Client: The target is a DUF2442 domain-containing protein from Salinarimonas: MARPDAEYEDDEFDEAARRTEELRAAGYAVSAHYDHVREQIVVSLSDGTVMRIDPTRTRALNGAAAEDLAEIEIMGAGVILYWPRLDEGVSLSVMRERFPPEGGVRRHETGQ

The starting nanobody is: EVQLVESGGGLVQAGGSLRLSCVASGISLSNNDLAWYRQPPGNERDWVATINPKRSIYADSVKGRFTVSRDNAKNTLYLQMNSLEPEDTATYYCWDGSSKIWGQGTLVTVSS

A model of the two together, with the target as the first chain:
């Protein structure tokens, strides 16, 4: 028995696709470290771009010592940054709005 | 196949408590990054809590009030929500970081 124009639940595309796209739209974190010279957290994203976070403009990180900022874990499959010495976690999506990534002009492969 | 099903939402007075459940099927919880997110009415989705085998972490807005936990025997993720505030009103979603699958959500309404 076939349903050619199906009472398919088409709104699953609307909902699930939107949520998935929101979490993955600009990539996820693959590595992070603290740049002691510039006093910034540097996050390398899966699309090859880099996000630089100013801890003094981040409520969770403001006032933290450099050695505490330097210990960073990537959690949530790349969408949460966590500082174990501070017990502070921040969402990558929130940080992206405040500190947009740069270097995302890699539209073709280059040899050397 | 992997499925996540949330339950436990409802209407509660400010200061009250609720426990949300997310039953996973098709995956073991023991090695996965699992998370709770919430979407307040008319607003963007916010990260709430993440749990993995190493630790549980929380957004600052819920720290001390919410507790995420996992029961491996029941393959279930929980969110215990205490001292609820009207600002906690949202649809709460369970998320699995390995499969990148969302649950359907459960609505929590906190009245003043």
């Amino acid at each position: 028995m076939a349903r050619p124009d199906a009472e398919y639940e088409d709104d699953e595309f609307d909902e699930a696709a939107r949520r998935t796209e929101e979490l993955r739209a600009a990539g996820y974190a693959v590595s992070a470290h603290y740049d002691h010279v510039r006093e910034q957290i540097v996050v390398s994203l899966s699309d090859g771009t880099v996000m630089r976070i100013d801890p003094t403009r981040t409520r969770a990180l403001n006032g933290a010592a450099a050695e505490d900022l330097a210990e960073i874990e990537i959690m949530g499959a790349g969408v949460i940054l966590y500082w174990p010495r501070l017990d502070e976690g921040v969402s990558l999506s929130v940080m992206r709005e405040r500190f947009p990534p740069e270097g995302g002009v890699r539209r073709h492969e280059t040899g050397q | 196949e992997v499925q996540l099903v949330e339950s436990g939402g409802g209407l509660v007075q400010a200061g009250g408590s609720l426990r949300l459940s997310c039953v996973a099927s098709g995956i073991s919880l023991s090695n996965n990054d699992l998370a709770w997110y919430r979407q307040p009415p008319g607003n963007e989705r916010d990260w709430v809590a993440t749990i993995n085998p190493k630790r549980s972490i929380y957004a600052d807005s819920v720290k001390g009030r919410f507790t995420v936990s996992r029961d491996n025997a029941k393959n279930t993720l929980y969110l215990q929500m205490n001292s609820l505030e009207p600002e906690d009103t949202a649809t709460y979603y369970c998320w699995d970081g390995s499969s990148k699958i969302w649950g359907q959500g459960t609505l929590v309404t906190v009245s003043s």

Consultant: All structures and binding effects here are computational predictions, not experimental measurements.

Client: Numbering sequentially along each chain, the first trial is Arg55→His in the binder's CDR2. The arginine forms a salt bridge with target Glu73 and lies against target Met75 and Tyr82. What happens?

Consultant: Predicted binding is much weaker, and no reliable bound arrangement emerges. Histidine is shorter and mostly neutral, so it probably cannot reproduce arginine's reach or charge. The starting design remains the incumbent, the best so far.

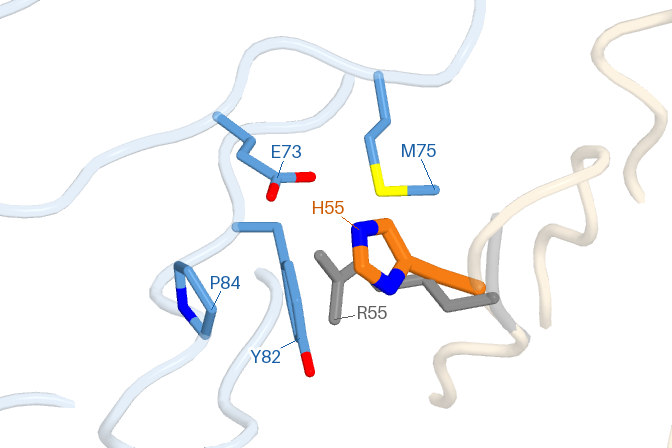
Arg55→His superimposed on the incumbent's pose, with the old side chain gray, the new one orange, and target Glu73, Met75, Tyr82 and Pro84 blue. Dashes in these pictures mark polar contacts in a single prediction; the text counts only contacts that most of the models share.

Client: What about Thr50→Val? This CDR2 threonine only grazes target Met75, Gly76 and Ile80.

Consultant: The variant is expected to be a stronger binder and becomes the incumbent. Val50 rests against Met75, although binder Lys63 loses its salt bridge to target Glu88. Exchanging a hydroxyl for a methyl preserves the branched shape and probably suits this nonpolar patch better.

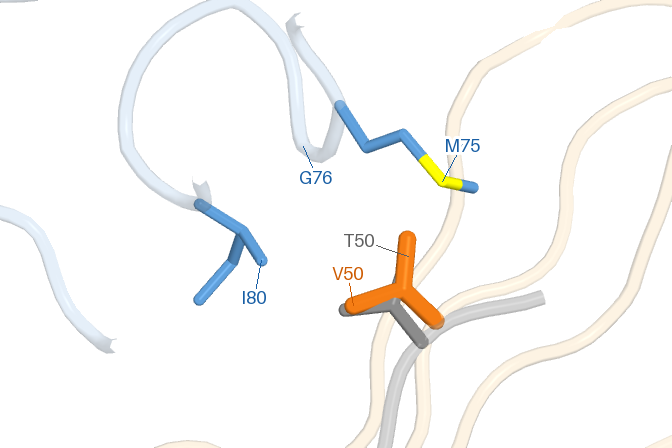
Thr50→Val beside target Met75, Gly76 and Ile80.

Client: Ile57 in CDR2 sits against target Met75 and Tyr82. How does Ile57→Val fare?

Consultant: It is predicted to weaken binding. Valine still touches both residues, but the binder shifts, and its Glu44 moves away from the similarly charged target Glu97. Perhaps the shorter side chain keeps its contacts only at a cost to the overall fit.

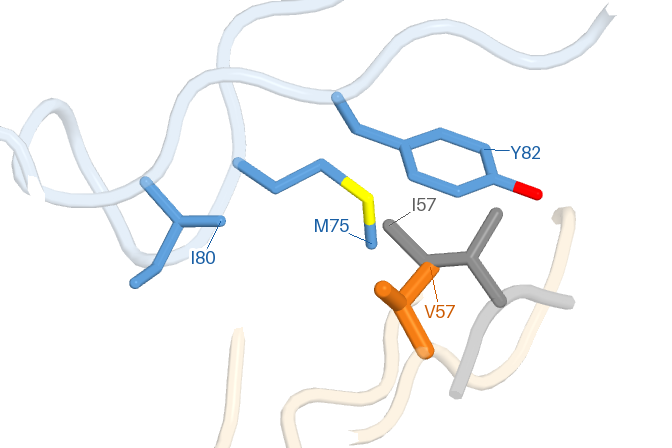
Ile57→Val with target Met75, Ile80 and Tyr82.

Client: And Gly97→Val in CDR3, where the glycine just brushes target Ala77?

Consultant: That replacement is expected to hurt. Valine contacts target Gly76 and Ala77, but the binder moves: its Asp33 loses packing with Gly76 and a hydrogen bond to Ala77, and its Arg55 leaves target Met75. Binder Lys63 regains its salt bridge, while binder Lys100 approaches the positive target Arg24. The disruption seems to outweigh the gains.

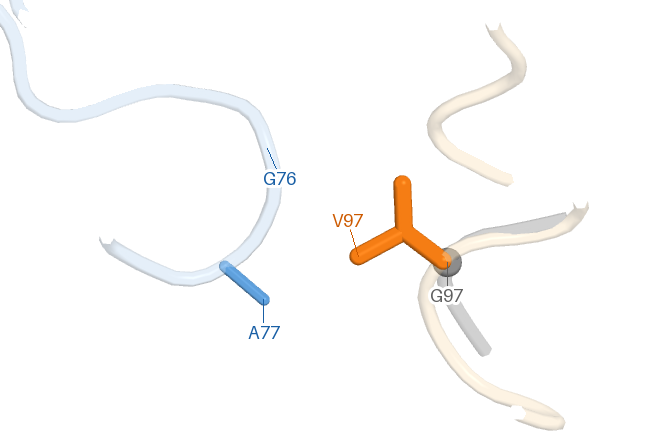
Gly97→Val near target Gly76 and Ala77, with the old binder superimposed on the new pose.

Client: Lys54 in CDR2 makes a salt bridge with target Glu73. What does Lys54→Tyr do?

Consultant: The variant is less likely to bind, by the model. Tyrosine finds no lasting contact with the target, so the charge pair is apparently given up for nothing in return.

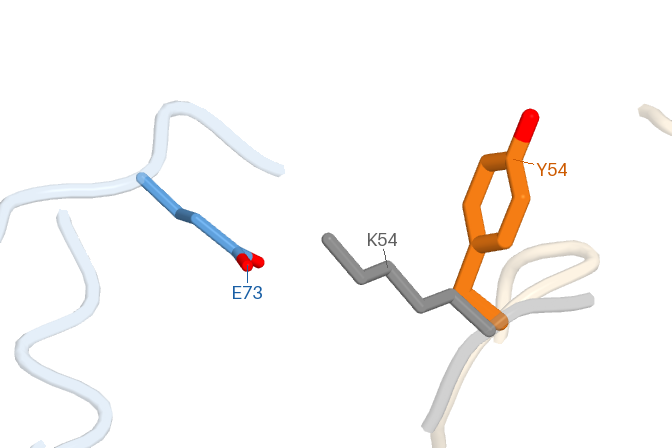
Lys54→Tyr beside target Glu73.

Client: In CDR1, Asp33 hydrogen-bonds to the backbone of target Gly76 and Ala77 and rests against Gly76. What follows from Asp33→Phe?

Consultant: It is expected to be a far weaker binder, with no dependable placement on the target. Phenylalanine's side chain cannot make those hydrogen bonds, and its ring may crowd the target loop.

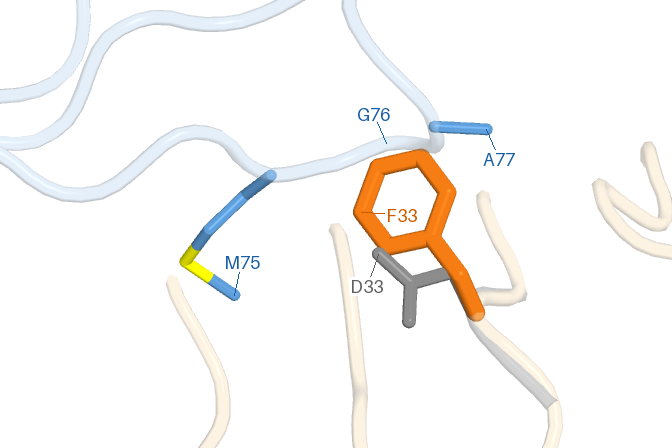
Asp33→Phe overlaid on the incumbent's pose, near target Met75, Gly76 and Ala77.

Client: Back at the binder arginine that meets target Glu73, Met75 and Tyr82, what about Arg55→Ser?

Consultant: This is predicted to weaken binding greatly, and the model cannot place the binder with confidence. Serine is polar but probably too short to reach Glu73 or cover the neighboring surface.

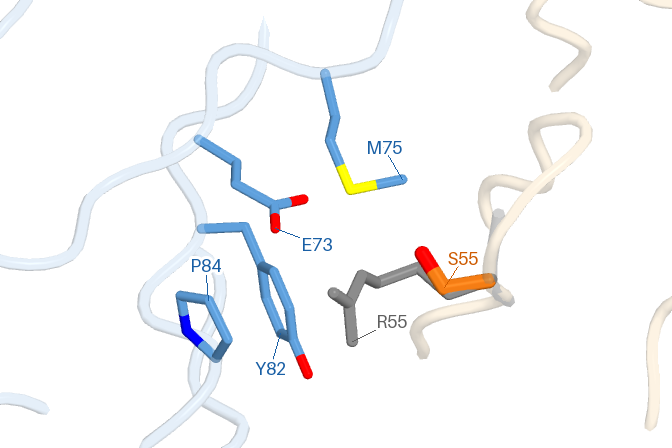
Arg55→Ser overlaid on the incumbent's pose, with target Glu73, Met75 and Tyr82.

Client: Arg55→Leu offers those same target residues a hydrophobic side chain. How does it compare with the incumbent?

Consultant: Predicted binding is far weaker, again without a trustworthy pose. Leucine might mimic the nonpolar stem of arginine, but it has nothing to offer Glu73, which suggests that hydrophobicity alone is insufficient here.

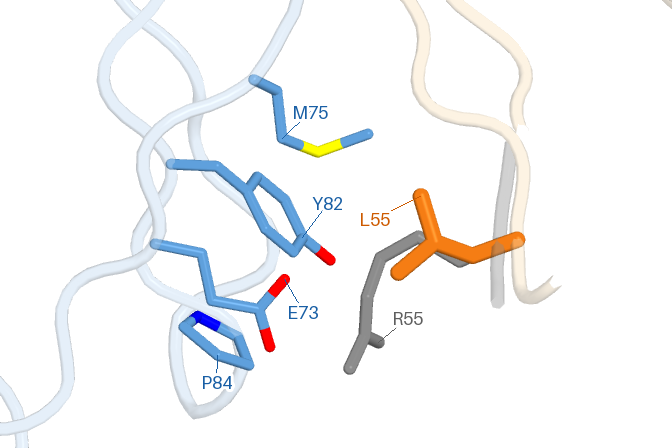
Arg55→Leu overlaid on the incumbent's pose, with target Glu73, Met75 and Tyr82.

Client: What of Asp33→Asn, at the binder position that bonds to the backbone of target Gly76 and Ala77?

Consultant: It is expected to hurt. Despite its similar size, asparagine keeps no steady hold on the target. Aspartate has two oxygens able to accept hydrogen bonds from backbone NH groups; turning one into a donor and removing the charge probably spoils that match.

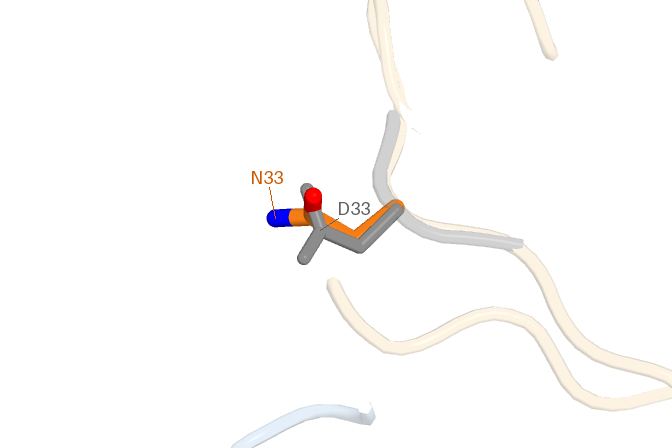
Asp33→Asn with the old binder superimposed on the new pose and no target residue near enough to draw.

Client: The incumbent's Val50 lies against target Met75. What happens with Val50→Asp?

Consultant: By the model, the variant is much less likely to bind, and its position on the target is uncertain. Burying a charge against methionine is probably costly, consistent with valine being preferred to the more polar threonine.

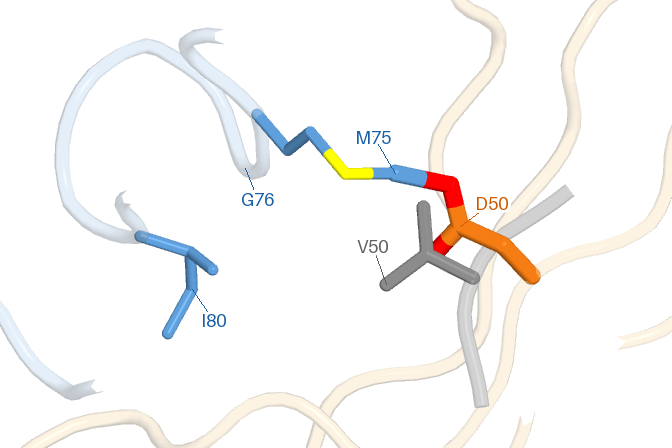
Val50→Asp with target Met75, Gly76 and Ile80.

Client: Lys100 in CDR3 makes only glancing contact with target Ala77. How about Lys100→Leu?

Consultant: Predicted binding is stronger, so the incumbent now carries Thr50→Val + Lys100→Leu. Leu100 settles against Thr20 and Arg24 on a target helix and makes a backbone hydrogen bond to Thr20, while binder Trp95 gains contact with target Leu23. A neutral, nonpolar side chain can probably approach this arginine-bearing helix more easily than a positive one.

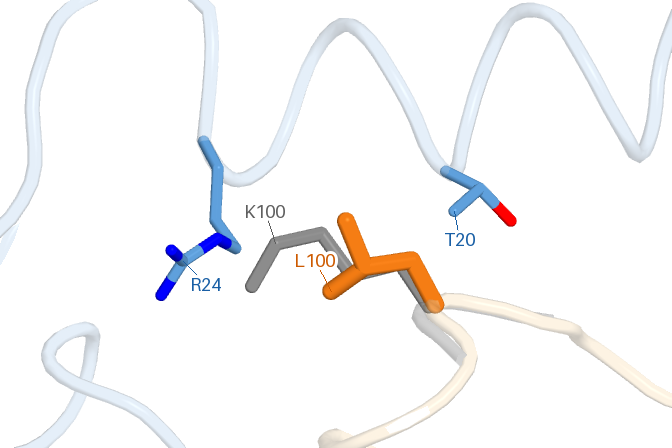
Lys100→Leu beside target Thr20 and Arg24, with the old binder superimposed on the new pose.

Client: Binder Arg55 still pairs with target Glu73 and touches Met75 and Tyr82. What does Arg55→Asn give?

Consultant: It is expected to be a much weaker binder. Asparagine hydrogen-bonds to Glu73 and touches Tyr82, but the salt bridge and Met75 contact disappear. Binder Asp33 also loses its bond to target Ala77, and binder Trp95 its contact with target Leu23. A short amide seems unable to span this site.

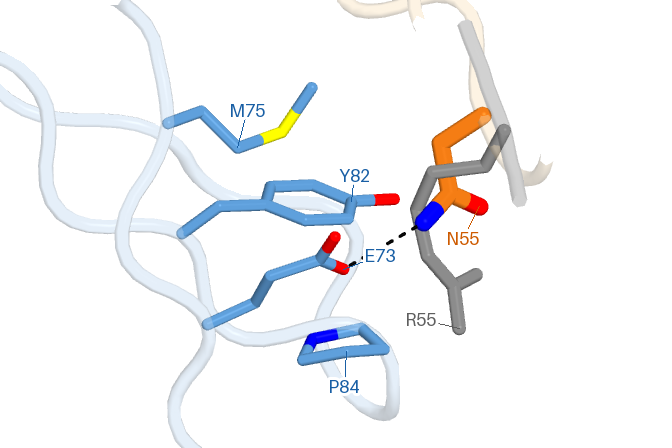
Arg55→Asn among target Glu73, Met75, Tyr82 and Pro84.

Client: And Ile57→Glu, replacing the binder isoleucine that leans on target Met75 and Tyr82?

Consultant: That is expected to hurt badly, and no convincing complex is predicted. Glutamate brings a charge to a nonpolar contact, and nearby target Asp87 may repel it as well.

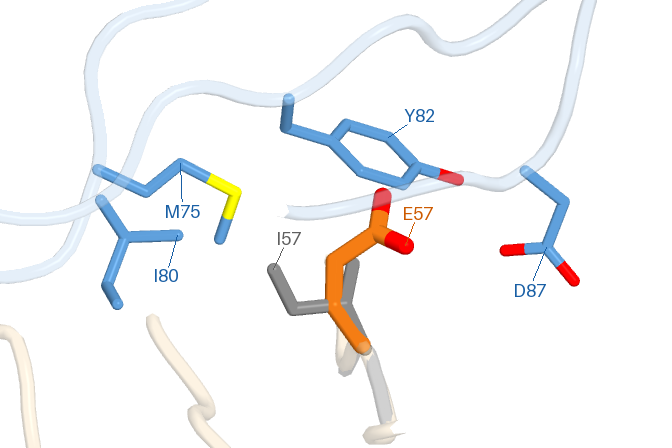
Ile57→Glu overlaid on the incumbent's pose, with target Met75, Ile80, Tyr82 and Asp87.

Client: Asn52 in CDR2 scarcely reaches target Met75. What is the prediction for Asn52→Tyr?

Consultant: Predicted binding is much weaker, with no well-defined pose. There may be no room for a large ring here, though the old residue's faint contact does not establish a cause.

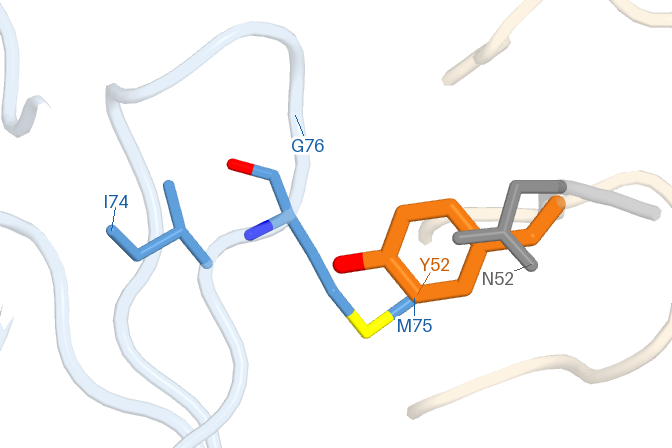
Asn52→Tyr overlaid on the incumbent's pose, near target Ile74, Met75 and Gly76.

Client: Asn52→Gly removes that same side chain beside target Met75. What then?

Consultant: It is predicted to weaken binding. Glycine also just grazes Met75, but binder Lys54 loses its salt bridge to target Glu73, and binder Trp95 parts from target Leu23. Asparagine may help shape CDR2, which glycine would leave more flexible.

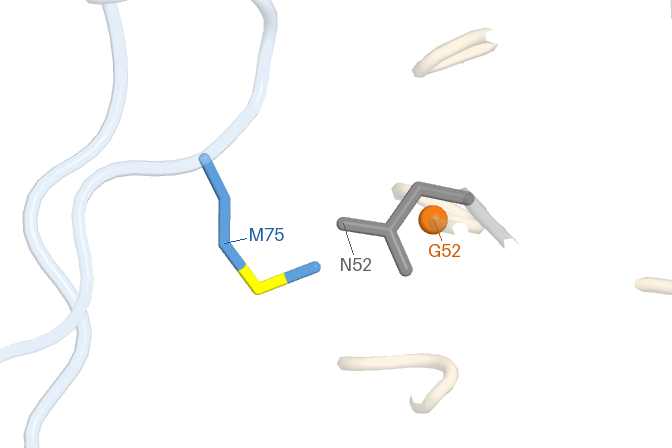
Asn52→Gly beside target Met75.

Client: How does Arg55→Gln do, given the binder arginine's contacts with target Glu73, Met75 and Tyr82?

Consultant: The variant is expected to be a weaker binder, though the loss is smaller than for the other replacements here. Glutamine stays against Met75 and Tyr82 and hydrogen-bonds to Glu73. Its length and polar tip probably preserve part of arginine's role, with the missing charge explaining the shortfall.

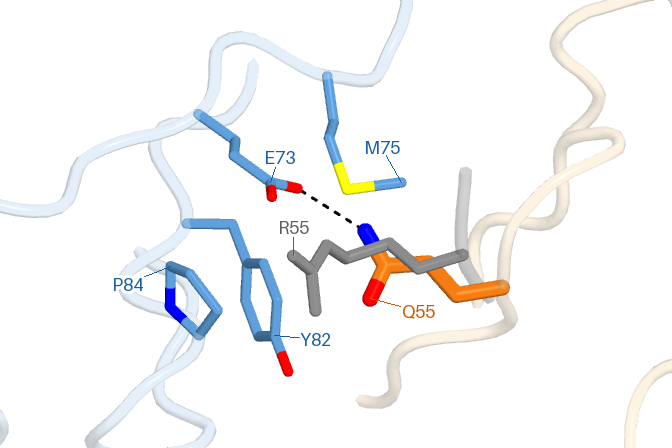
Arg55→Gln among target Glu73, Met75, Tyr82 and Pro84.

Client: What about Asp33→Val, where the binder aspartate holds the backbone of target Gly76 and Ala77?

Consultant: The model makes it far less likely to bind and finds no reliable way to seat it. Like phenylalanine, valine has no side-chain hydrogen-bond acceptor, so lost polarity probably matters here even without a bulky ring.

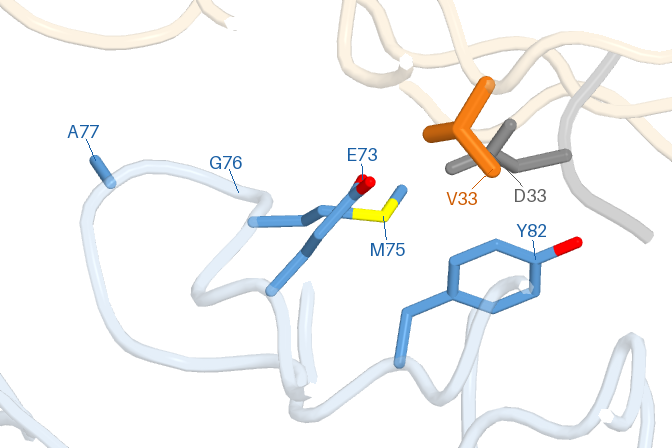
Asp33→Val with target Met75, Gly76 and Ala77.

Client: Ile57→Leu puts an isomer in place of the binder residue touching target Met75 and Tyr82. What is the result?

Consultant: It is predicted to weaken binding sharply. Leucine keeps both contacts, but the binder is repositioned. Its Trp47 leaves target Gly89, its Lys63 loses a hydrogen bond to the backbone of target Asp87, and its Asp60 moves away from target Glu88. The location of the side chain's branch may determine how the neighboring framework meets the target.

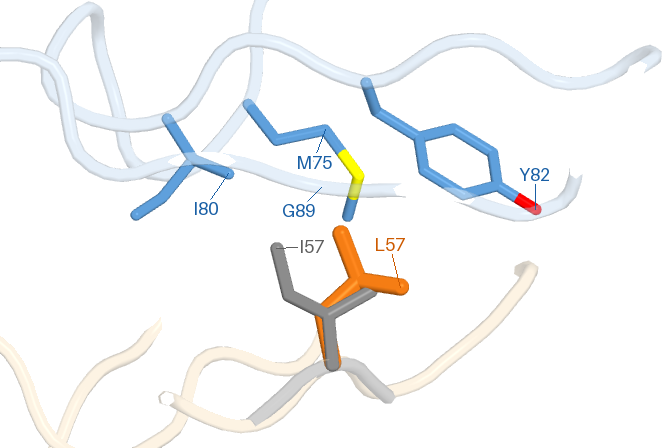
Ile57→Leu near target Met75, Ile80, Tyr82 and Gly89, with the old binder superimposed on the new pose.

Client: Trp95 in CDR3 lies against target Leu23, Gly76 and Ala77. How does Trp95→Tyr fare?

Consultant: Predicted binding is weaker. Tyrosine only brushes Leu23, and binder Trp102 loses contact with that leucine while binder Leu100 gains it. The smaller ring probably cannot bridge the target's helix and loop.

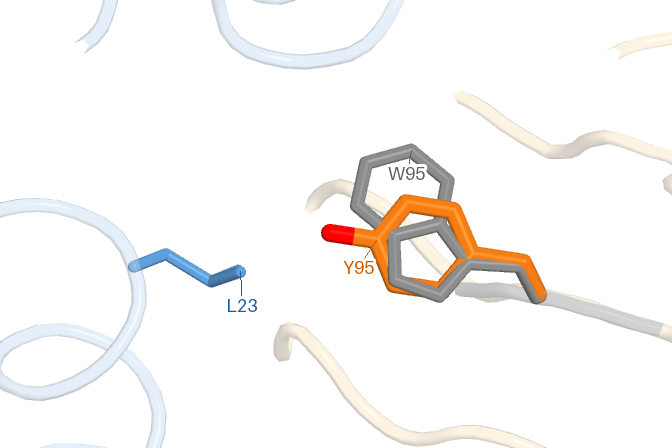
Trp95→Tyr beside target Leu23, with the old binder superimposed on the new pose.

Client: Which design is best overall?

Consultant: The incumbent with Thr50→Val + Lys100→Leu. It is expected to be a much stronger binder than the start, although confidence in its predicted interface is moderate.

Its sequence is: EVQLVESGGGLVQAGGSLRLSCVASGISLSNNDLAWYRQPPGNERDWVAVINPKRSIYADSVKGRFTVSRDNAKNTLYLQMNSLEPEDTATYYCWDGSSLIWGQGTLVTVSS

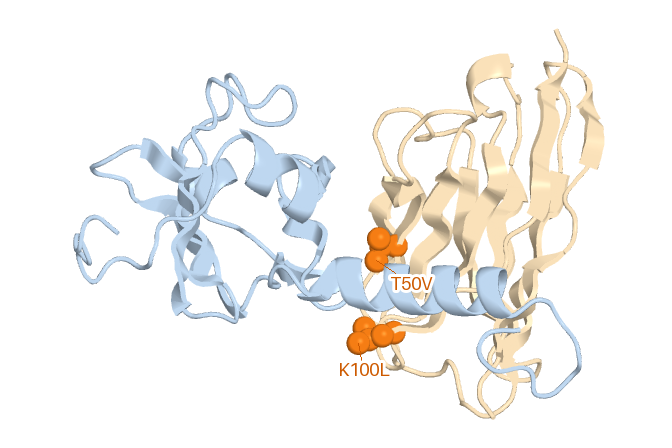
The whole final complex, with the target pale blue, the binder pale orange, and the side chains of binder Val50 and Leu100 as orange spheres.

Client: What does this target want from a binder?

Consultant: Along the target's strands, the predictions favor positive charge facing Glu73, from binder Lys54 and especially Arg55, whose length also lets it cover target Met75 and Tyr82. That nonpolar patch suits the beta-branched binder residues Val50 and Ile57. Framework Trp47 covers target Ile80 and Gly89, though no trial tests it.

At the target's Gly76 and Ala77 loop, they favor the small, charged hydrogen-bond acceptor of binder Asp33. Toward the helix, they favor the broad ring of binder Trp95 against target Leu23, and nonpolar binder Leu100 against target Thr20 and Arg24.

In the binder, the predictions argue against negative charge at 50 or 57, neutral side chains at 33, 54 or 55, a smaller ring at 95, and added bulk at 52 or 97. Even modest changes, such as glycine at 52 or valine or leucine at 57, are expected to weaken binding, probably by disturbing the fit elsewhere.